# Mutating a minibinder against a Mannheimia PTS IIB component

The target was the glucose-like IIB component of a Mannheimia phosphotransferase system (PTS), the machinery that couples bacterial sugar uptake to phosphorylation.

Target sequence, which may cover only one domain: MFFTKHQVKQGGATHPLTKKENSMSNSLTDKALVVIAALGGKENIVDVYSCITRLRVEVKNTQIVEWDKIKSVGALGVVTSGSVIQSIFGSEAEHYRDEIKRILNI

The site lay mostly on β-strands. One side offered Asp47, Tyr49 and a loop running from Cys51 to Thr53. Arg54 and Arg56 supplied positive charge, while Leu76, Val79 and Ile88 provided nonpolar surface near the helical residue Lys71.

The starting binder had 71 residues: STLEELAYRYREFLDENRAYVEEAAREPRGINKVDDAFYRAYREDYEALPAEDFEELSLAQDREFERRKAA

Co-folded model of the target and the binder:
């Protein structure tokens, strides 16, 4: 069951959270952008999916993938099966899948 | 070690759930549901797995699934 709750609150300015005062680049968006670039960009990405612990991305060309950069954003490991790059993010894997798909509009 | 235990349990899991594994092998992304079912069954063991062992475990699991898919 669910209940609907009016949660939108008009603060002074709207709810725009654009404070970027030296915040660490810790947003999922920033990390996902690094992952996309490391995978060779949108043109190299064929499909994005995941299981609970692994982000799985099929790519066209595995030789241009930058493995160390994927690890640098927090992947515990990066492994391949054929043309599928698997980034082991643990519980964050599904968040990366969703964010990458959002950024790439797929 | 936790790595050796999980690798053994994964092989055992695939043997005990052959029909499920065979169904998964016929699907484009079928390994995902096998891996998720295994993760849910062994969540506490995953929590004990050292971070440096995740790559080796993942490789072992993939090889085992592929071996059964090919057989």

It met the site with its third and fourth helices and one loop residue. Each mutant was built on the template, meaning the best design up to that point. All structures and changes in binding described here were computed, and none was measured.

## Mutant 1: E55D

With E55D, the binder was predicted to bind far less strongly. Its Glu55, in helix 4, had formed a salt bridge with target Lys71, hydrogen-bonded to the backbone of Val78 and rested against Gly77 and Val79. The mutant could not be placed reliably on the target. Aspartate keeps the charge but is one methylene shorter, so it may have been unable to reach both polar partners.

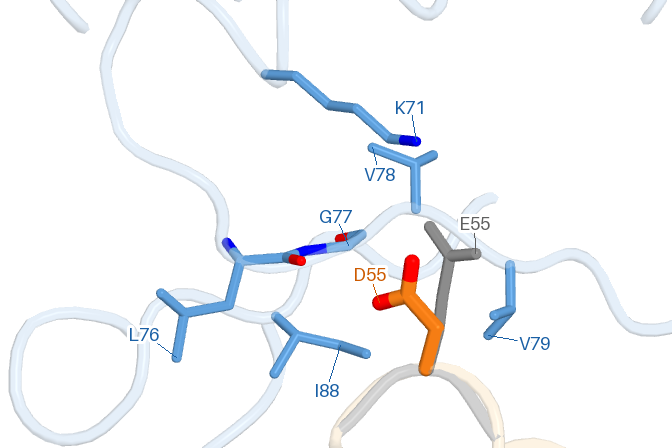
E55D is overlaid on the template's pose near target Lys71, Val78 and Val79, with the old side chain gray, the new one orange and target residues blue. These views use one predicted model apiece and draw its polar contacts as dashes; the text goes by what most predictions agree on, which may be fewer bonds.

## Mutant 2: D36Q and E55H

In terms of predicted binding, D36Q with E55H was a large step backward. The binder's Asp36, in helix 3, had lain against target Cys51 and Ile52 and hydrogen-bonded to the Ile52 backbone. This mutant therefore replaced a backbone-binding carboxylate on each interface helix. No dependable binding arrangement emerged, and the loss could not be divided between the two mutations.

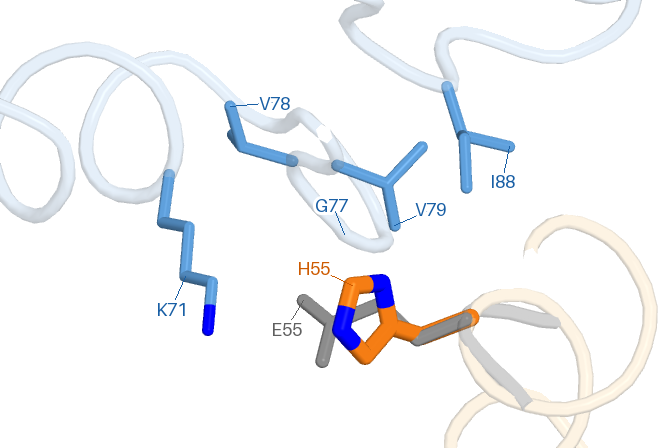
E55H is overlaid on the template's pose beside target Lys71, Gly77 and Val78.

## Mutant 3: D36I

The computed effect of D36I was strongly unfavorable, and the binder's position became uncertain. Isoleucine might seem a natural neighbor for target Ile52, but its side chain cannot make the backbone hydrogen bond that binder Asp36 had made. This single mutation suggested that the target loop needed more than a nonpolar partner.

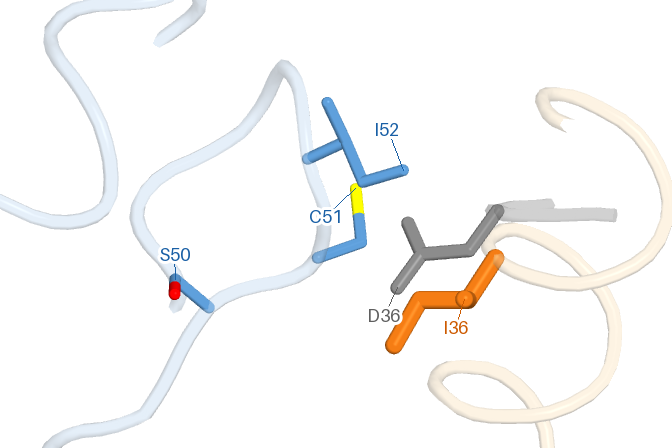
D36I is shown beside target Ser50, Cys51 and Ile52.

## Mutant 4: D36E and E55K

The mutant carrying D36E and E55K was modelled as a severely compromised binder, with no trustworthy placement. Glutamate lengthened the acid that had met the target's Ile52 backbone, and lysine put a positive charge where target Lys71 had found a negative one. Either a poor fit or repulsion could have contributed.

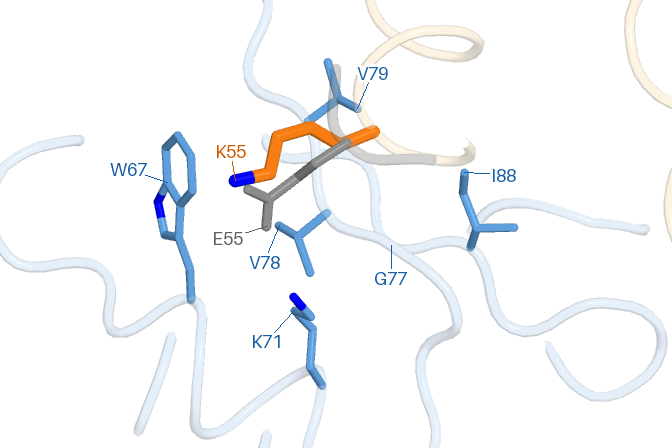
E55K is shown with target Trp67, Lys71, Val78 and Val79.

## Mutant 5: R29I

Next came R29I, which greatly worsened predicted binding. The binder's loop residue Arg29 had formed a salt bridge with target Asp47 while leaning on Tyr49. Isoleucine kept the tyrosine contact but offered nothing to the carboxylate, so the missing polar interaction was the likely cost. The starting design remained the template.

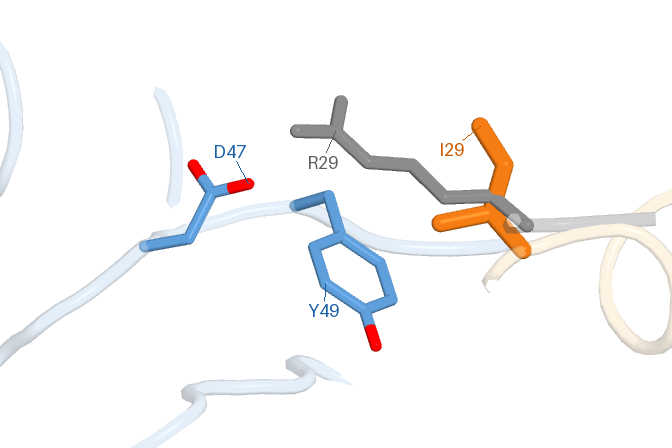
R29I is shown next to target Asp47 and Tyr49.

## Mutant 6: N32A

In predicted binding, the N32A mutant far outperformed the template and replaced it. The binder's Asn32, in helix 3, had looked well connected: it touched target Tyr49, Cys51 and Arg56, and hydrogen-bonded to Arg56 and the Ser50 backbone. Alanine kept only the packing against Tyr49 and Arg56.

On helix 4, binder Ser58 gained a contact with target Val79 as Glu55 lost its own, and binder Glu66 gained a hydrogen bond to target Ser81. A small, helix-favoring residue may have let the whole binder settle more comfortably. Interface hydrogen bonds must also repay the cost of shedding water, and those of the asparagine perhaps did not.

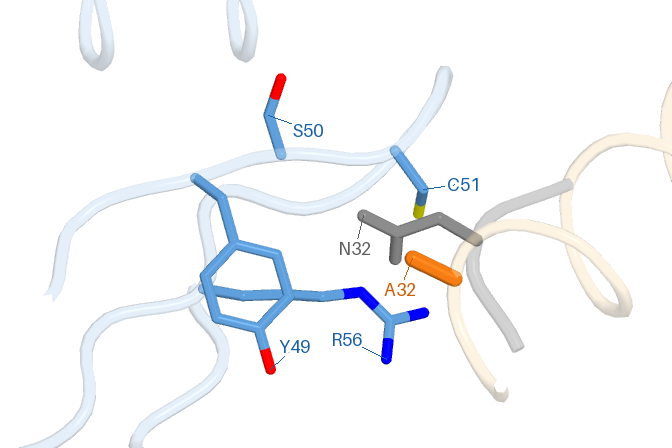
N32A is shown among target Tyr49, Ser50, Cys51 and Arg56.

## Mutant 7: R29K, D35E and D36Q

Given R29K, D35E and D36Q, the new template was expected to bind far more weakly. Its Asp35, in helix 3, had formed salt bridges with target Arg54 and Arg56, while its Arg29 and Asp36 had held target Asp47 and the Ile52 backbone. The mutant had no reliable pose. Two of the mutations preserved charge, but all three altered reach, which may have put their polar groups out of register.

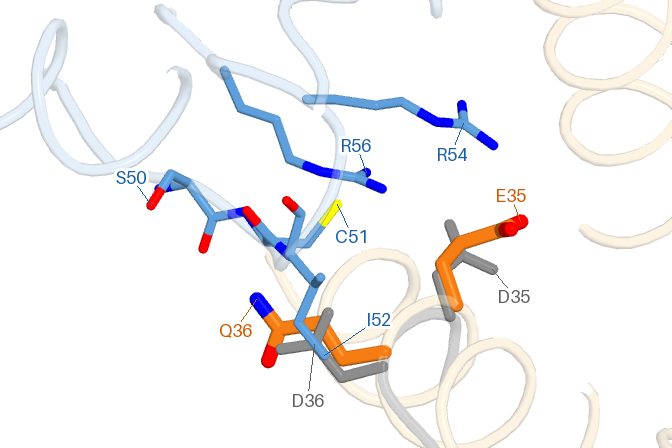
D36Q and D35E are overlaid on the template's pose near target Ile52, Arg54 and Arg56.

## Mutant 8: A32M, A51G and E55M

For predicted binding, A32M, A51G and E55M together were neither a gain nor a loss, and the template stayed. Binder Met32 added target Cys51 to the alanine's contacts, and Gly51 in helix 4 only grazed target Leu76, as Ala51 had. Binder Met55 gave up the glutamate's polar bonds and lay against target Leu76, Gly77 and Ile88.

Elsewhere, binder Asp35 lost both salt bridges, Phe54 reached target Thr53, and Ser58 exchanged its contact with target Val79 for a backbone hydrogen bond with Arg54. New packing may have offset the polar losses. In this combination, at least, position 55 did not need an acid.

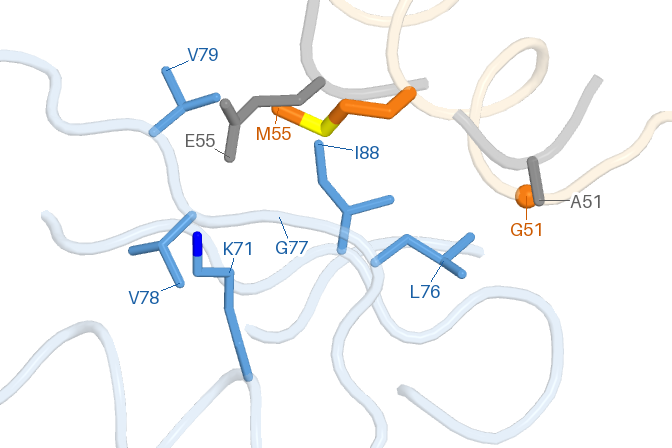
E55M and A51G are shown near target Lys71, Leu76, Gly77 and Ile88.

## Mutant 9: A32G and D36N

The predicted effect of A32G with D36N was highly unfavorable. Binder Gly32 lost the alanine's packing and merely brushed target Cys51 and Arg56, and the bond from binder Glu66 to target Ser81 disappeared. Binder Asn36 retained the aspartate's contacts, including its hydrogen bond. Glycine may have loosened the helix, or the neutral amide may have been a weaker partner for the target backbone; this pair could not separate those explanations.

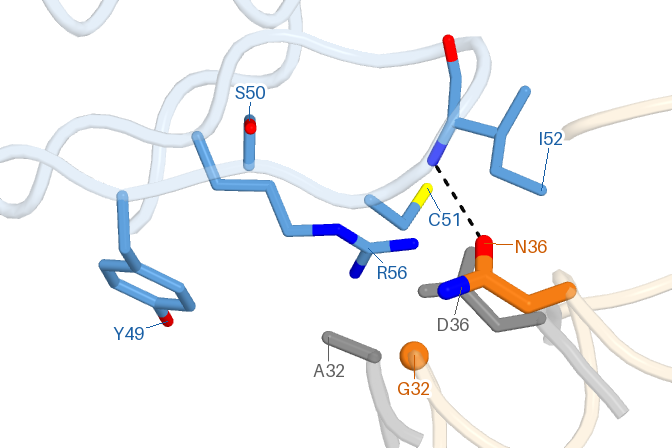
D36N and A32G are shown with target Tyr49, Cys51, Ile52 and Arg56.

## Mutant 10: R29H

The R29H mutant was modelled as roughly equivalent to the template and was not kept. Binder His29 still lay against target Tyr49 and replaced the salt bridge to Asp47 with a hydrogen bond. Set beside R29I, this suggested that a polar partner for Asp47 could suffice without a full charge.

The binder also gained contacts from Ala32 to target Cys51, Glu55 to target Val79 and Ser58 to target Arg54, while its Glu66 let go of target Ser81.

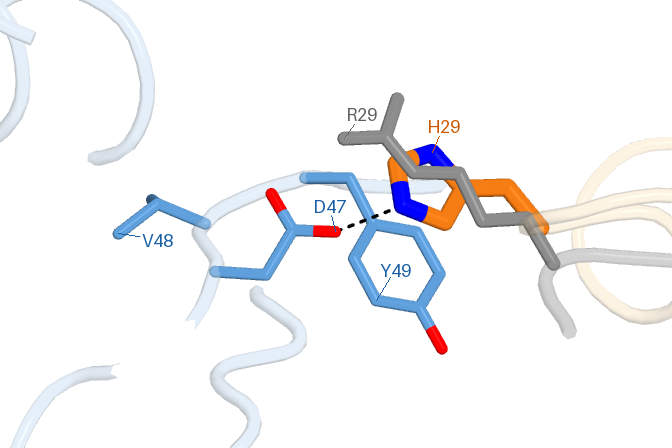
R29H is shown beside target Asp47, Val48 and Tyr49.

## Mutant 11: R29H and S58A

Then came R29H paired with S58A, which improved predicted binding and became the template. Binder His29 engaged target Asp47 and Tyr49 as in the previous mutant, and Ala58 in helix 4 kept the serine's contact with target Val79. The added packing against target Cys51 and Val79 recurred, as did the loss of the bond to Ser81.

Because R29H alone had been neutral, the comparison pointed to S58A, at least alongside histidine. Alanine favors helices and suits a valine neighbor, which offered a plausible reason.

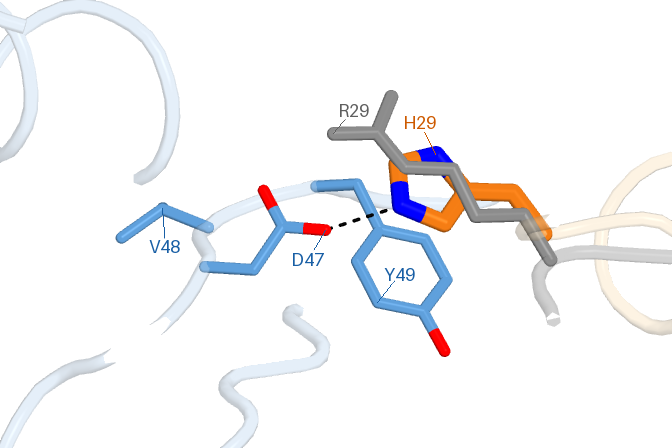
The R29H mutation of this pair is shown with target Asp47, Val48 and Tyr49.

## Mutant 12: R40L

The R40L mutant's computed binding paralleled that of the template, which was retained. At this helix 3 position, both arginine and leucine rested against target Ile52. The arginine had made no salt bridge to the target, so it probably contributed through its hydrocarbon stem, a role leucine could also fill.

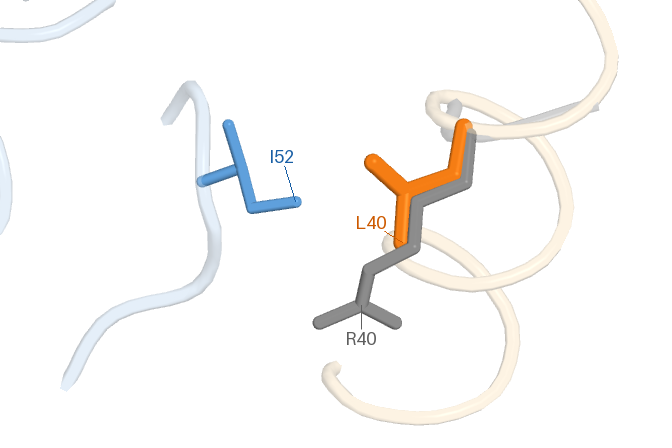
R40L is shown against target Ile52.

## Mutant 13: L59Q

With L59Q, the binder was predicted to bind about as strongly, and the mutation was not carried forward. Glutamine preserved the contact this helix 4 leucine had made with target Val79. Binder Glu66 regained its hydrogen bond to target Ser81, while Ala32 lost touch with target Cys51. Position 59 apparently did not require a fully nonpolar side chain.

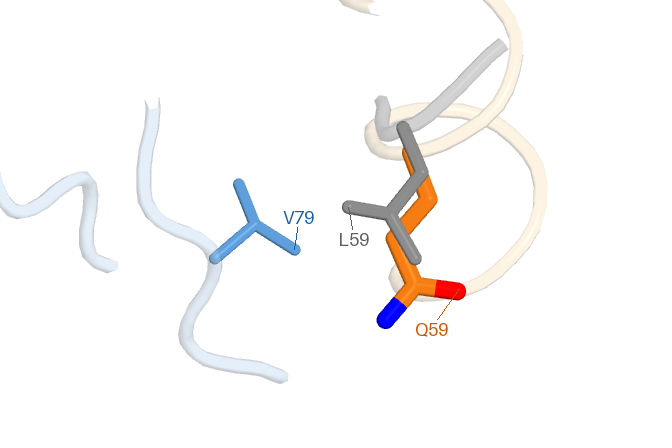
L59Q is shown beside target Val79.

## Mutant 14: I31Q

In terms of modelled binding, I31Q was neither an advance nor a setback, so the template stood. Position 31, in binder helix 3, only skimmed target Arg56 with either side chain, which probably explained the tolerance. Binder Ala32 again lost its contact with target Cys51 at no evident cost.

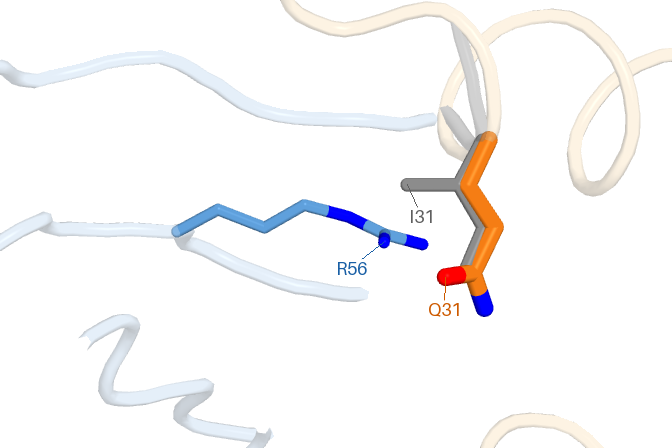
I31Q is shown near target Arg56, with the template overlaid on the mutant's pose.

## Mutant 15: I31Q, F54K and D62N

The computed effect of I31Q, F54K and D62N was favorable, and all three entered the template. In helix 4, binder Asp62 had formed a salt bridge with target Arg54 and a hydrogen bond with Gln86. Asn62 hydrogen-bonded to both, added a bond to the Thr80 backbone and touched Ser81. An amide can donate hydrogen bonds as well as accept them, which may have suited this mixed polar patch.

Binder Lys54 kept the phenylalanine's contact with target Leu76 but lost Ile88, and binder Gln31 stayed at the fringe of target Arg56 and Ser81. Binder Tyr46 and Ala51 gained packing against target Thr53 and Leu76, respectively, while Ala32 lost target Cys51. I31Q had been neutral alone, but neither F54K nor D62N was isolated, so the gain belonged to the combination.

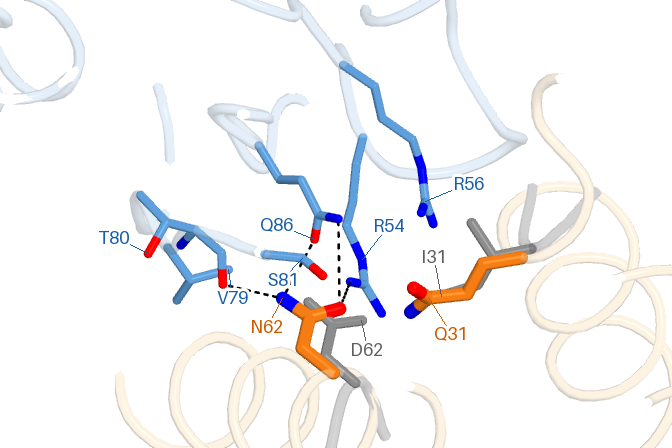
D62N and I31Q are shown with target Arg54, Arg56, Thr80, Ser81 and Gln86.

## Mutant 16: A32S, D36L and Y39L

The mutant with A32S, D36L and Y39L was predicted to be a much poorer binder, and it could not be positioned with confidence. All three mutations lay in helix 3. Serine added a hydroxyl where alanine had met target Tyr49 and Arg56, Leu36 removed the partner for the target's Ile52 backbone, and Leu39 replaced a ring that had covered target Ile52 and Thr53. The result echoed D36I, although the other two mutations may also have contributed.

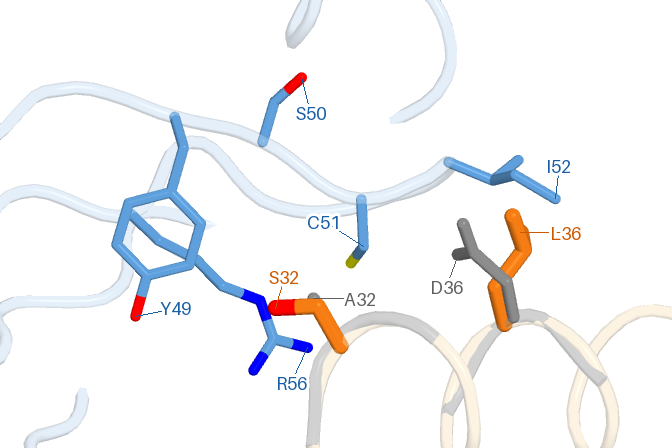
A32S and D36L are overlaid on the template's pose near target Tyr49, Cys51, Ile52 and Arg56.

## Mutant 17: A58S

The reversion A58S left predicted binding essentially alone, and the template kept alanine. Binder Ser58 lay against target Arg54 instead of Val79. Meanwhile, binder Glu55 gained a contact with target Ile88, and binder Lys54 lost target Leu76. Alanine's earlier advantage thus seemed to depend on its surroundings, for reasons the contacts did not settle.

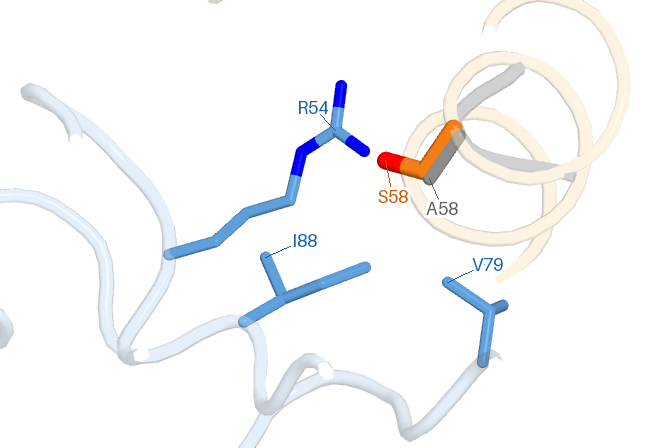
A58S is shown with target Arg54, Val79 and Ile88.

## The resulting design and what the target wanted

The best design was mutant 15, which carried R29H, I31Q, N32A, F54K, S58A and D62N. It was predicted to bind far better than the starting binder, and its interface was modelled with confidence.

Final sequence: STLEELAYRYREFLDENRAYVEEAAREPHGQAKVDDAFYRAYREDYEALPAEDKEELALAQNREFERRKAA

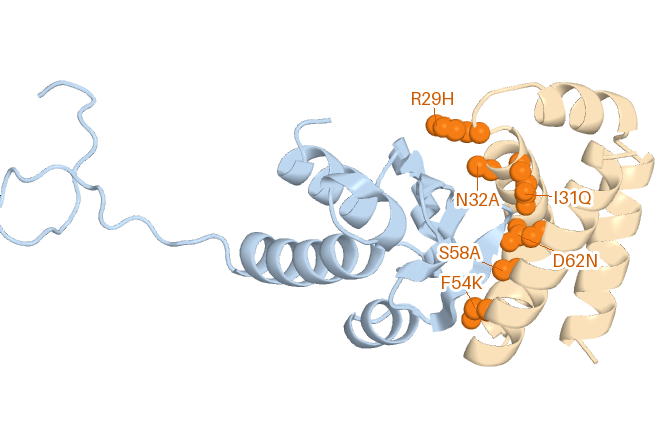
The whole final complex is shown with the target pale blue, the binder pale orange and the side chains that differ from the start as orange spheres.

Along binder helix 3, the predictions favored Asp36 against the backbone of the target's Ile52. Every mutant that replaced it fared far worse, although only D36I tested it alone. Position 32 did much better with alanine than with asparagine, and methionine was tolerated in one combination. Tyr39 covered the target loop and Asp35 paired with the target's two arginines, but neither was mutated alone, and one mutant lost those salt bridges without a net penalty. At binder position 29, the predictions favored arginine or histidine, which could both lie against target Tyr49 and bond to Asp47.

Along helix 4, they favored Glu55 reaching target Lys71 and the Val78 backbone, with methionine packing as a possible alternative. Alanine at binder position 58 helped in one setting, and Asn62, bonded to target Arg54, Thr80 and Gln86, was favored together with Gln31 and Lys54. Binder positions 31, 40 and 59 each tolerated a change in polarity. The predictions argued most clearly against shortening Glu55 to aspartate, and against placing a purely nonpolar side chain at position 29 or 36, where the target offered a polar partner.